# Nanobody substitutions against a DUF192 domain-containing protein

The target was a DUF192 domain-containing protein from the DPANN group.

Target sequence: MKKFRKIKVGGEVIEAEVCDTAFKRARGLMFRKNPPPLFFIFKEPTRQPIHSFFCKQFKAIWLSDGKIIDEKIVKPFKISIVSKGKFTELIEIPL

Starting nanobody (numbered sequentially along the chain): DVQLQASGGGSVQAGGSLRLSCVASQNISGFAWMGWYRQVPGSQRERVALIVLRDILYAGSVEGRFTISRDNAKNSIYLQMNNLKPEDSAVYYCRALGTGTYWGQGTQVTVSS

Structure prediction before any mutation:
């Protein structure tokens, strides 16, 4: 069962699927034809890179304690995309 | 269930203008994005314009000529198409991403030389 959460970001409210298991975090947007926006929460601030293999273009939004610290439009097949700083939440919006 | 209704298509001579409208059945402020796609017979649908939060993306072939806009109060997005060319002839579809992906029905745009 997919778990959705309303998330306030940049003055807007969107609904995103919460990626709260190791599998959902590892899968991300990969191999999904029409995924919803995804929301990731991390226990500790992190600089973990993201990638865009096996998924379409998406907008990544990195947040620290609910405040946007970086945003990027990510093209497919990128190995390592890094945020400007440490983050505690990540939103991935498939385009 | 989300329904999108596109309108405003028609026939126009090259150099002319058209304004497309897409009305959603629910409050669009909850969508991650809305946008316009177009399709010529025999080809795949291509993205024309997209509003994703504070970013606006245009296909290179329409940049400077087309303007996408959003009116949350009317649950609508618009596509102002200026300086139309025969190559812009296509069926135009609106599309949105909420908890799922939704398509509107198409509206035909025909540009004659």

Nothing was measured in the laboratory: all structures and effects on binding are computed predictions.

## Gly30Thr

Gly30Thr, in CDR1, left predicted binding essentially unchanged from the starting design, which served as the first baseline. Like glycine, threonine only grazed the target strand at Val13, Ile14 and Glu15, so the added side chain found little to grip.

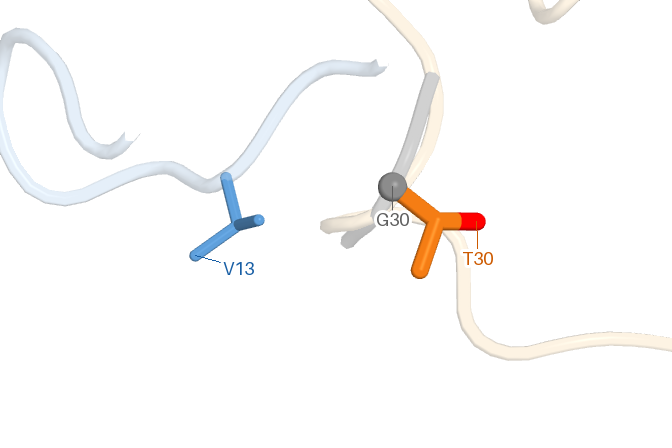
Gly30Thr beside target Val13, with the old side chain in gray, the new one in orange and target residues in blue. These views use one predicted model apiece and draw its polar contacts as dashes; a bond that most other predictions lack is treated as absent in the text.

## Ser29Tyr

Ser29Tyr, also in CDR1, brought neither a predicted gain nor a loss. Serine had skimmed target Glu12 and Val13, whereas tyrosine packed against Val13. That extra contact apparently added little, and serine was retained.

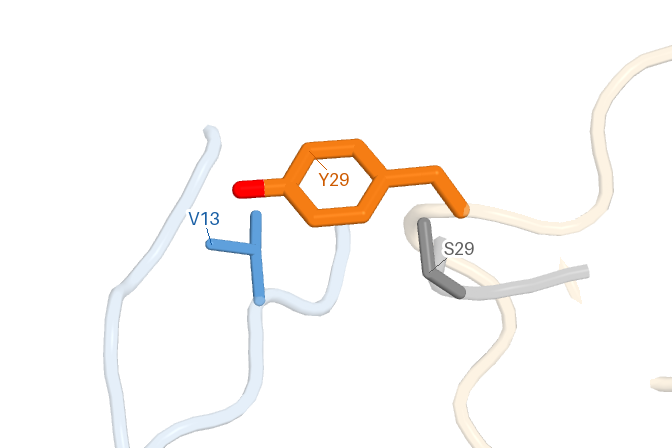
Ser29Tyr next to target Val13.

## Leu53Tyr/Asp55Gly/Thr101Gly

Leu53Tyr/Asp55Gly/Thr101Gly was predicted to weaken binding severely, and the mutant could not be placed reliably on the target. In the baseline's CDR2, Leu53 lay against target Glu12 and Ile93, and Asp55 formed a salt bridge with target Lys59. Thr101, in CDR3, brushed target Asn34. Glycine cannot form that salt bridge, but no single substitution could be blamed.

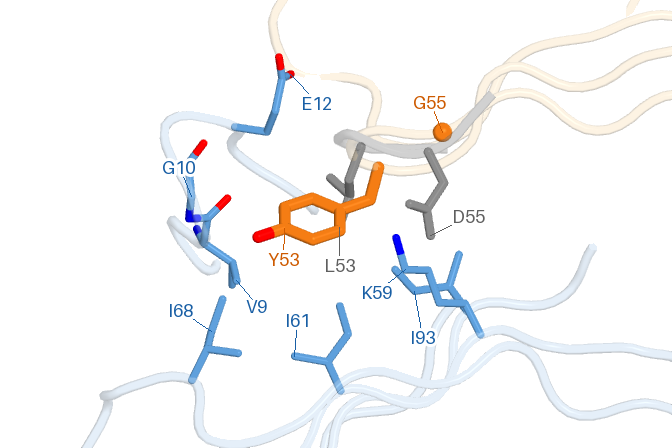
Leu53Tyr and Asp55Gly among target residues including Val9, Glu12, Lys59 and Ile93.

## Leu97Phe

A predicted loss followed Leu97Phe in CDR3. Leucine had rested on target Pro37 and Pro94; phenylalanine kept both contacts and reached Pro36. Elsewhere, binder Leu57 gained contact with target Ile73, while binder Arg54 left target Gly10. Aromatic rings often pack well on prolines, but this one may have been bulky enough to shift the nanobody.

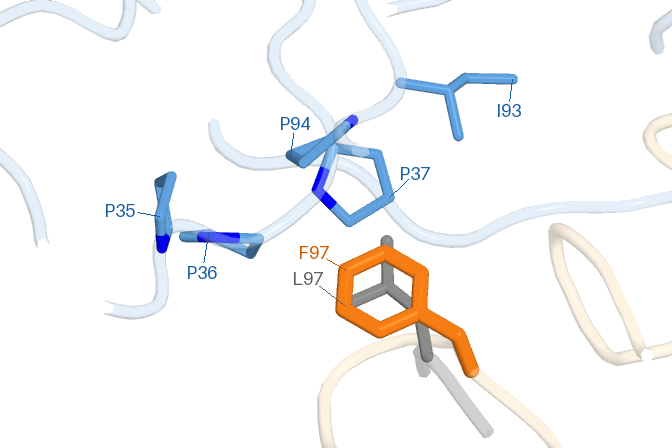
Leu97Phe with target Pro36, Pro37 and Pro94.

## Leu53Arg/Thr99Ile/Thr101Ile

Leu53Arg/Thr99Ile/Thr101Ile produced a large predicted loss, with no trustworthy model of the complex. It put a charge where Leu53 had met target Ile93. It also removed the hydroxyls of Thr99, which had packed against target Phe4 and Glu15, and of Thr101, near target Asn34. Their separate effects remained unknown.

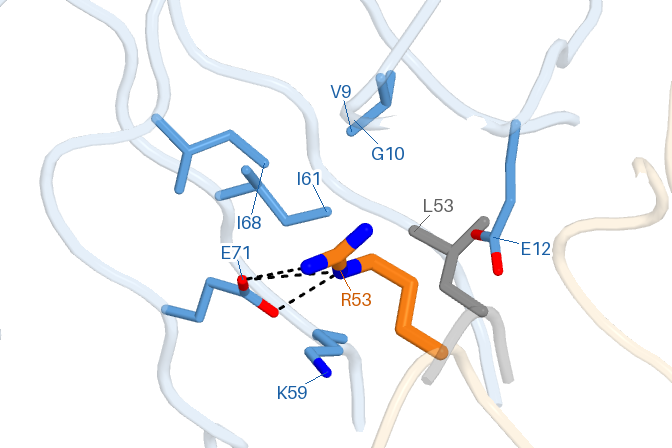
Leu53Arg near target Val9, Glu12, Lys59 and Glu71.

## Val52Gln/Arg54Ala/Leu97Ile

Predicted binding also fell steeply with Val52Gln/Arg54Ala/Leu97Ile, whose position on the target was uncertain. Val52 had touched target Lys59, Ile93 and Leu95, Arg54 had touched Gly10, and Leu97 had sat on Pro37 and Pro94. A polar glutamine on a largely hydrophobic patch could have been costly, as could the shorter alanine or the different branching of isoleucine.

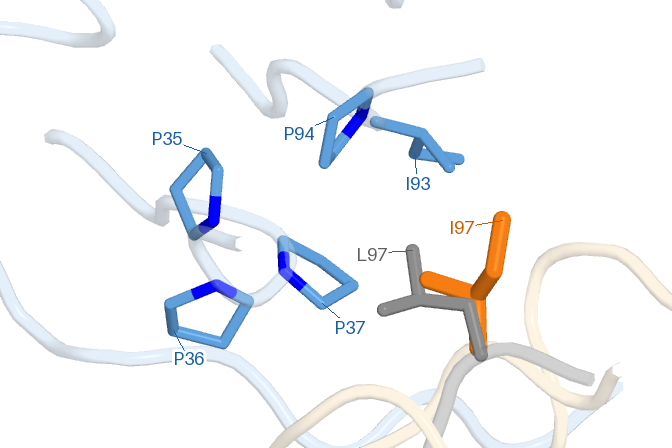
Leu97Ile beside target Pro37, Ile93 and Pro94.

## Leu97Pro

Leu97Pro alone was predicted to weaken binding sharply and gave no dependable bound structure. Proline probably lacked leucine's reach toward target Pro37 and Pro94, and it may have distorted the CDR3 backbone. Together with the phenylalanine mutant, this suggested a site sensitive to shape as well as hydrophobicity.

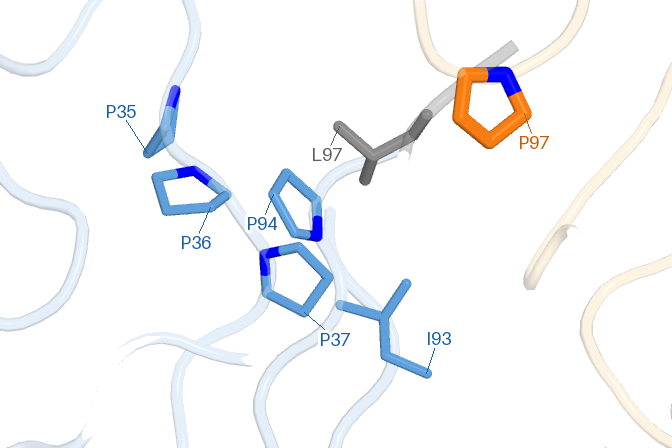
Leu97Pro with target Pro35, Pro36, Pro37, Ile93 and Pro94.

## Leu53Tyr

On its own, Leu53Tyr was predicted to weaken binding. Tyrosine donated or accepted a hydrogen bond at the backbone of target Val9 and packed against Val9, Glu12, Lys59, Ile68 and Glu71. However, it gave up leucine's contact with Ile93, and binder Arg54 lost target Gly10. Reaching more residues may not have made up for leaving Ile93, and leucine stayed.

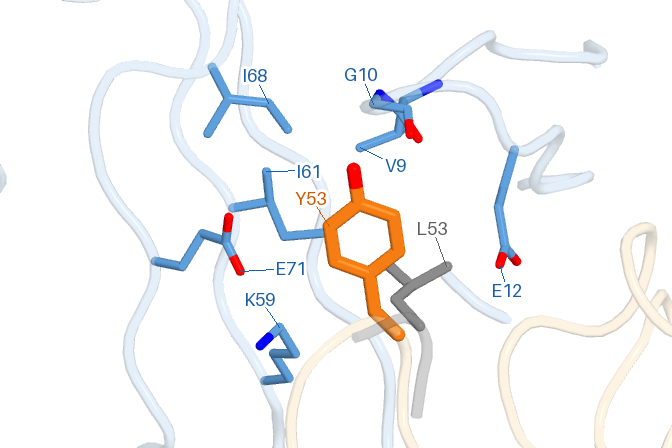
Leu53Tyr amid target Val9, Glu12, Lys59, Ile68 and Glu71.

## Ala32Pro

Ala32Pro, in CDR1, caused a large predicted loss and left the binding geometry unresolved. Alanine had only lightly touched target Ile14, Pro37 and Ile93, so lost packing seemed an insufficient explanation. Proline's ring may have crowded the site or forced an unsuitable backbone shape.

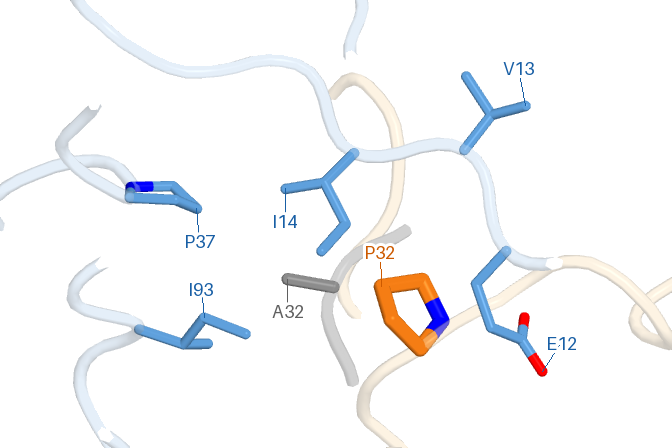
Ala32Pro facing target Ile14, Pro37 and Ile93.

## Gly30Thr/Asp55Ser/Thr101Asn

Gly30Thr/Asp55Ser/Thr101Asn was predicted to strengthen binding and became the baseline. Thr30 now packed on target Val13 and Ile14, and its backbone hydrogen-bonded to that of Glu15. Ser55 replaced the salt bridge to target Lys59 with a hydrogen bond, removing a negative charge that had sat near target Glu71. Asn101 settled against target Asn34, which threonine had only brushed.

The predicted gain came despite binder Val52, Leu53 and Arg54 losing contact with target Ile93, Glu12 and Gly10, respectively. Since Gly30Thr alone had made no difference, at least one of its companions appeared necessary.

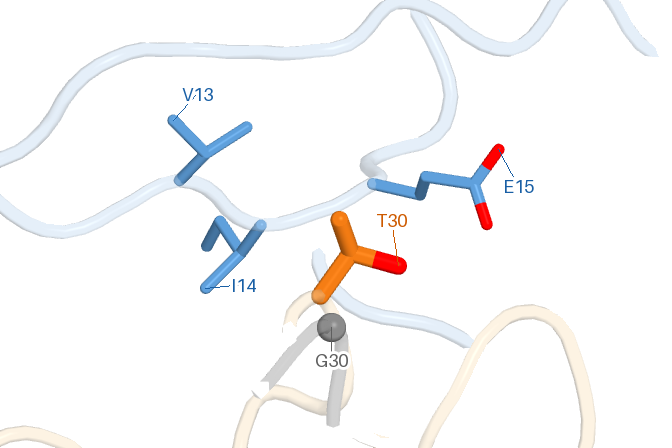
Gly30Thr along target Val13, Ile14 and Glu15.

## Thr30Gly

Reverting with Thr30Gly gave a predicted loss. The packing on target Val13 and Ile14 faded and the backbone hydrogen bond to Glu15 disappeared. New contacts from binder Val52 to target Lys59 and from binder Leu53 to target Glu12 did not compensate. Threonine thus contributed in this background, although it had been neutral in the starting one.

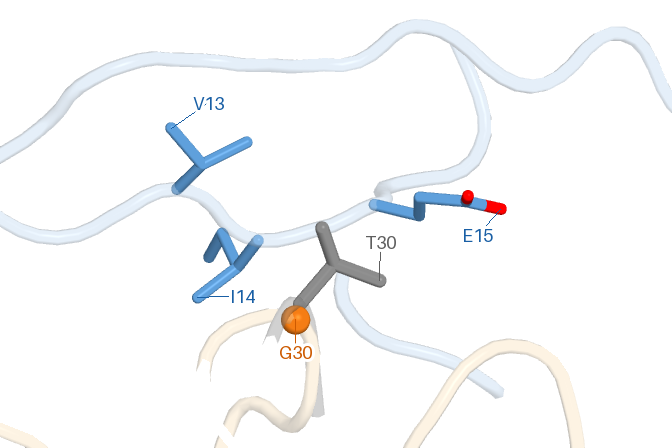
Thr30Gly beside target Val13, Ile14 and Glu15.

## Ser55Thr

Ser55Thr had no appreciable effect on predicted binding. Threonine preserved the hydrogen bond to target Lys59, and binder Leu53 regained target Glu12. Either small hydroxyl side chain seemed adequate, and the baseline kept serine.

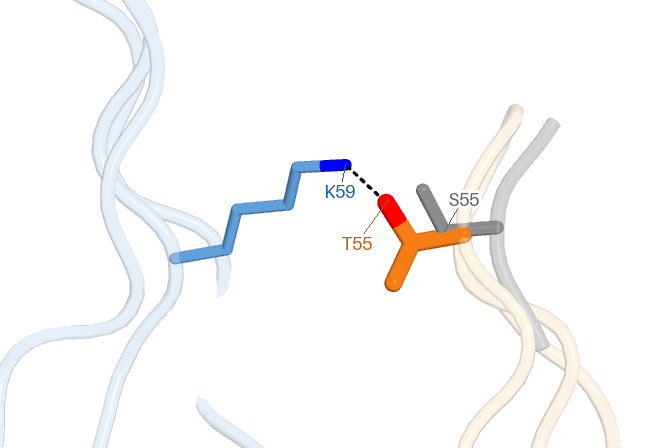
Ser55Thr next to target Lys59.

## Asn101Asp

With Asn101Asp, predicted binding dropped drastically and no credible docked arrangement emerged. Asparagine had packed against target Asn34. Aspartate is almost the same size, so the likely problem was its negative charge or its lack of a side-chain hydrogen-bond donor.

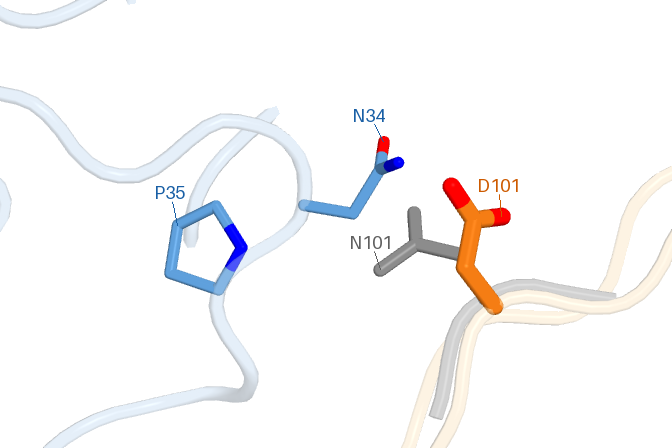
Asn101Asp laid onto the earlier design's pose, near target Asn34 and Pro35.

## Thr30Tyr/Val52Ile/Gly98Val

Thr30Tyr/Val52Ile/Gly98Val left predicted binding about level and was not carried forward. Tyr30 kept contact with target Val13 but lost Ile14 and the backbone bond to Glu15. Ile52 added target Lys59 to valine's contact with Leu95, while Val98, like glycine, scarcely reached target Glu15 and Pro37. Binder Leu53 regained target Glu12, and binder Asn101 slipped off target Asn34. Gains and losses may have cancelled.

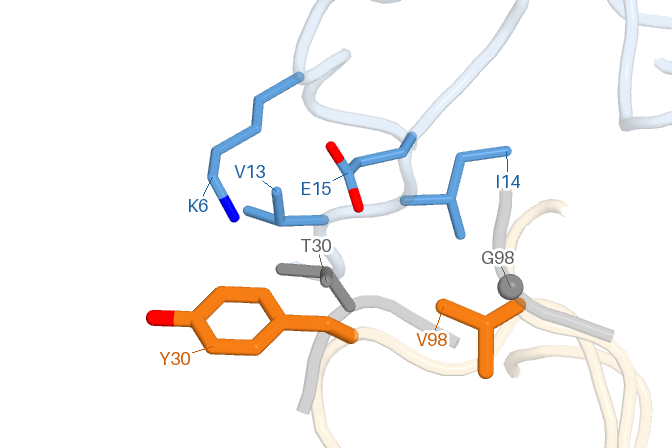
Thr30Tyr and Gly98Val with target Lys6, Val13, Ile14 and Glu15.

## Thr30Ser

Thr30Ser was predicted to weaken binding greatly. Serine lost the packing on target Val13 and Ile14 and the backbone bond to Glu15, while binder Val52 and Leu53 picked up target Lys59 and Glu12. A hydroxyl alone was apparently insufficient, suggesting that threonine's methyl group helped seat the loop. The contacts did not explain why serine cost more than glycine.

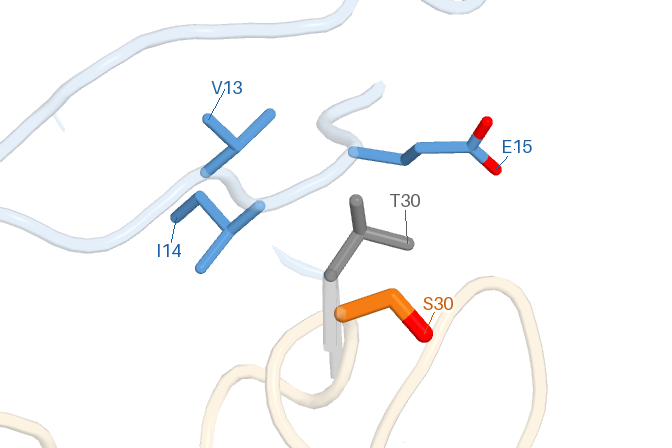
Thr30Ser against target Val13, Ile14 and Glu15.

## Ala32Val

A large predicted loss accompanied Ala32Val, for which no reliable pose was found. Alanine had sat just within reach of target Ile14, Pro37 and Ile93. Valine might have filled that hydrophobic space, but its outcome, like proline's, suggested little room for anything larger than a methyl group.

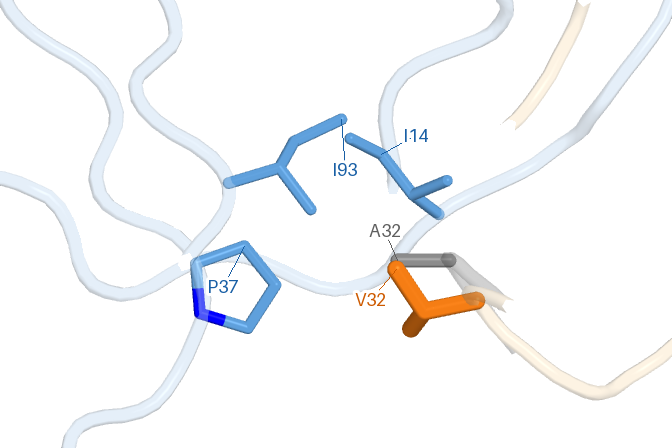
Ala32Val near target Ile14, Pro37 and Ile93.

## Arg95Gly

Arg95Gly, at the start of CDR3, was predicted to weaken binding substantially, leaving the complex poorly defined. Arginine had made only glancing contact with target Asn34, too little to explain the result. It may instead have supported the loop's conformation, which a flexible glycine would do poorly.

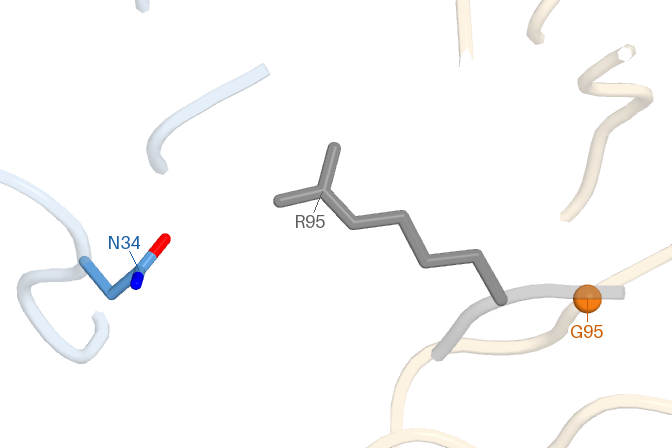
Arg95Gly beside target Asn34.

## Asn101His

Asn101His yielded a predicted gain and became the baseline. Histidine kept the packing against target Asn34 and added a hydrogen bond to the backbone of Pro35, while binder Leu53 regained target Glu12. Proline's backbone offers only an acceptor, so the ring probably supplied a well-placed donor, something aspartate could not provide.

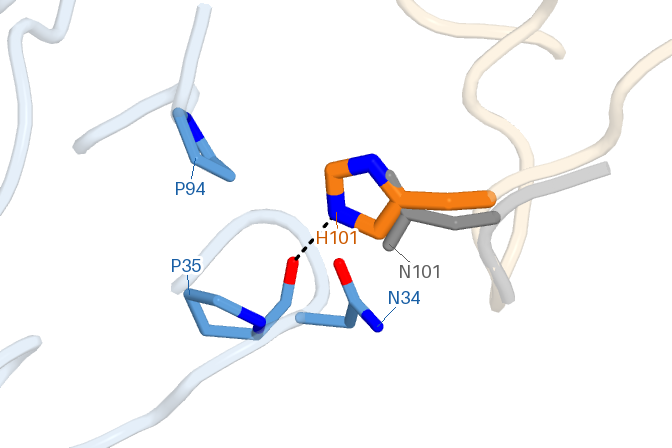
Asn101His with target Asn34, Pro35 and Pro94.

## The resulting nanobody

The best design carried Gly30Thr/Asp55Ser/Thr101His. It was predicted to bind much more strongly than the starting nanobody, although its modelled interface was only moderately certain.

Final sequence: DVQLQASGGGSVQAGGSLRLSCVASQNISTFAWMGWYRQVPGSQRERVALIVLRSILYAGSVEGRFTISRDNAKNSIYLQMNNLKPEDSAVYYCRALGTGHYWGQGTQVTVSS

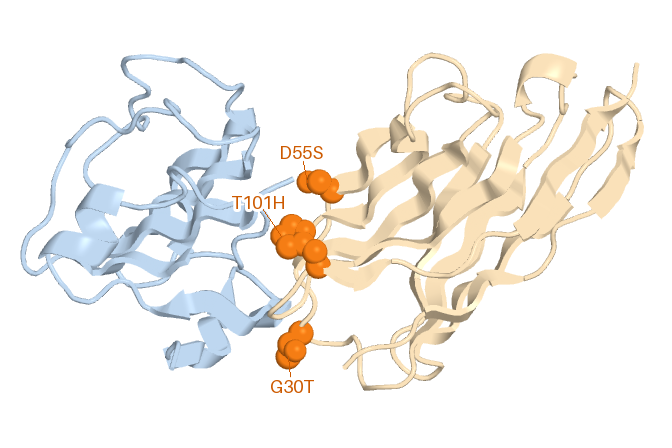
The whole final complex, with the target in pale blue, the binder in pale orange and the side chains that differ from the start as orange spheres.

## What this target wants from a binder

The predictions favored a hydrophobic contact centered on target Ile93, Pro94 and Leu95. Binder Ala32 and Leu53 packed on Ile93, with Leu53 also reaching Val9 and Glu12. Binder Val52 and Trp33 covered Leu95, and Leu97 lay on Pro37 and Pro94. Trp33 also hydrogen-bonded to the Pro94 backbone, and binder Thr99 met target Phe4 and Glu15, though neither was tested on its own.

Around this center, they favored threonine at binder position 30, against the target's Val13–Glu15 strand, provided the other substitutions were present. Serine or threonine at 55 suited target Lys59, and histidine at 101 suited target Asn34 and the Pro35 backbone.

The predictions argued against enlarging binder Ala32, placing tyrosine at 53, phenylalanine or proline at 97, or aspartate at 101, shrinking Thr30, and replacing Arg95 with glycine. Overall, they favored closely fitting side chains and well-placed hydrogen bonds over added bulk.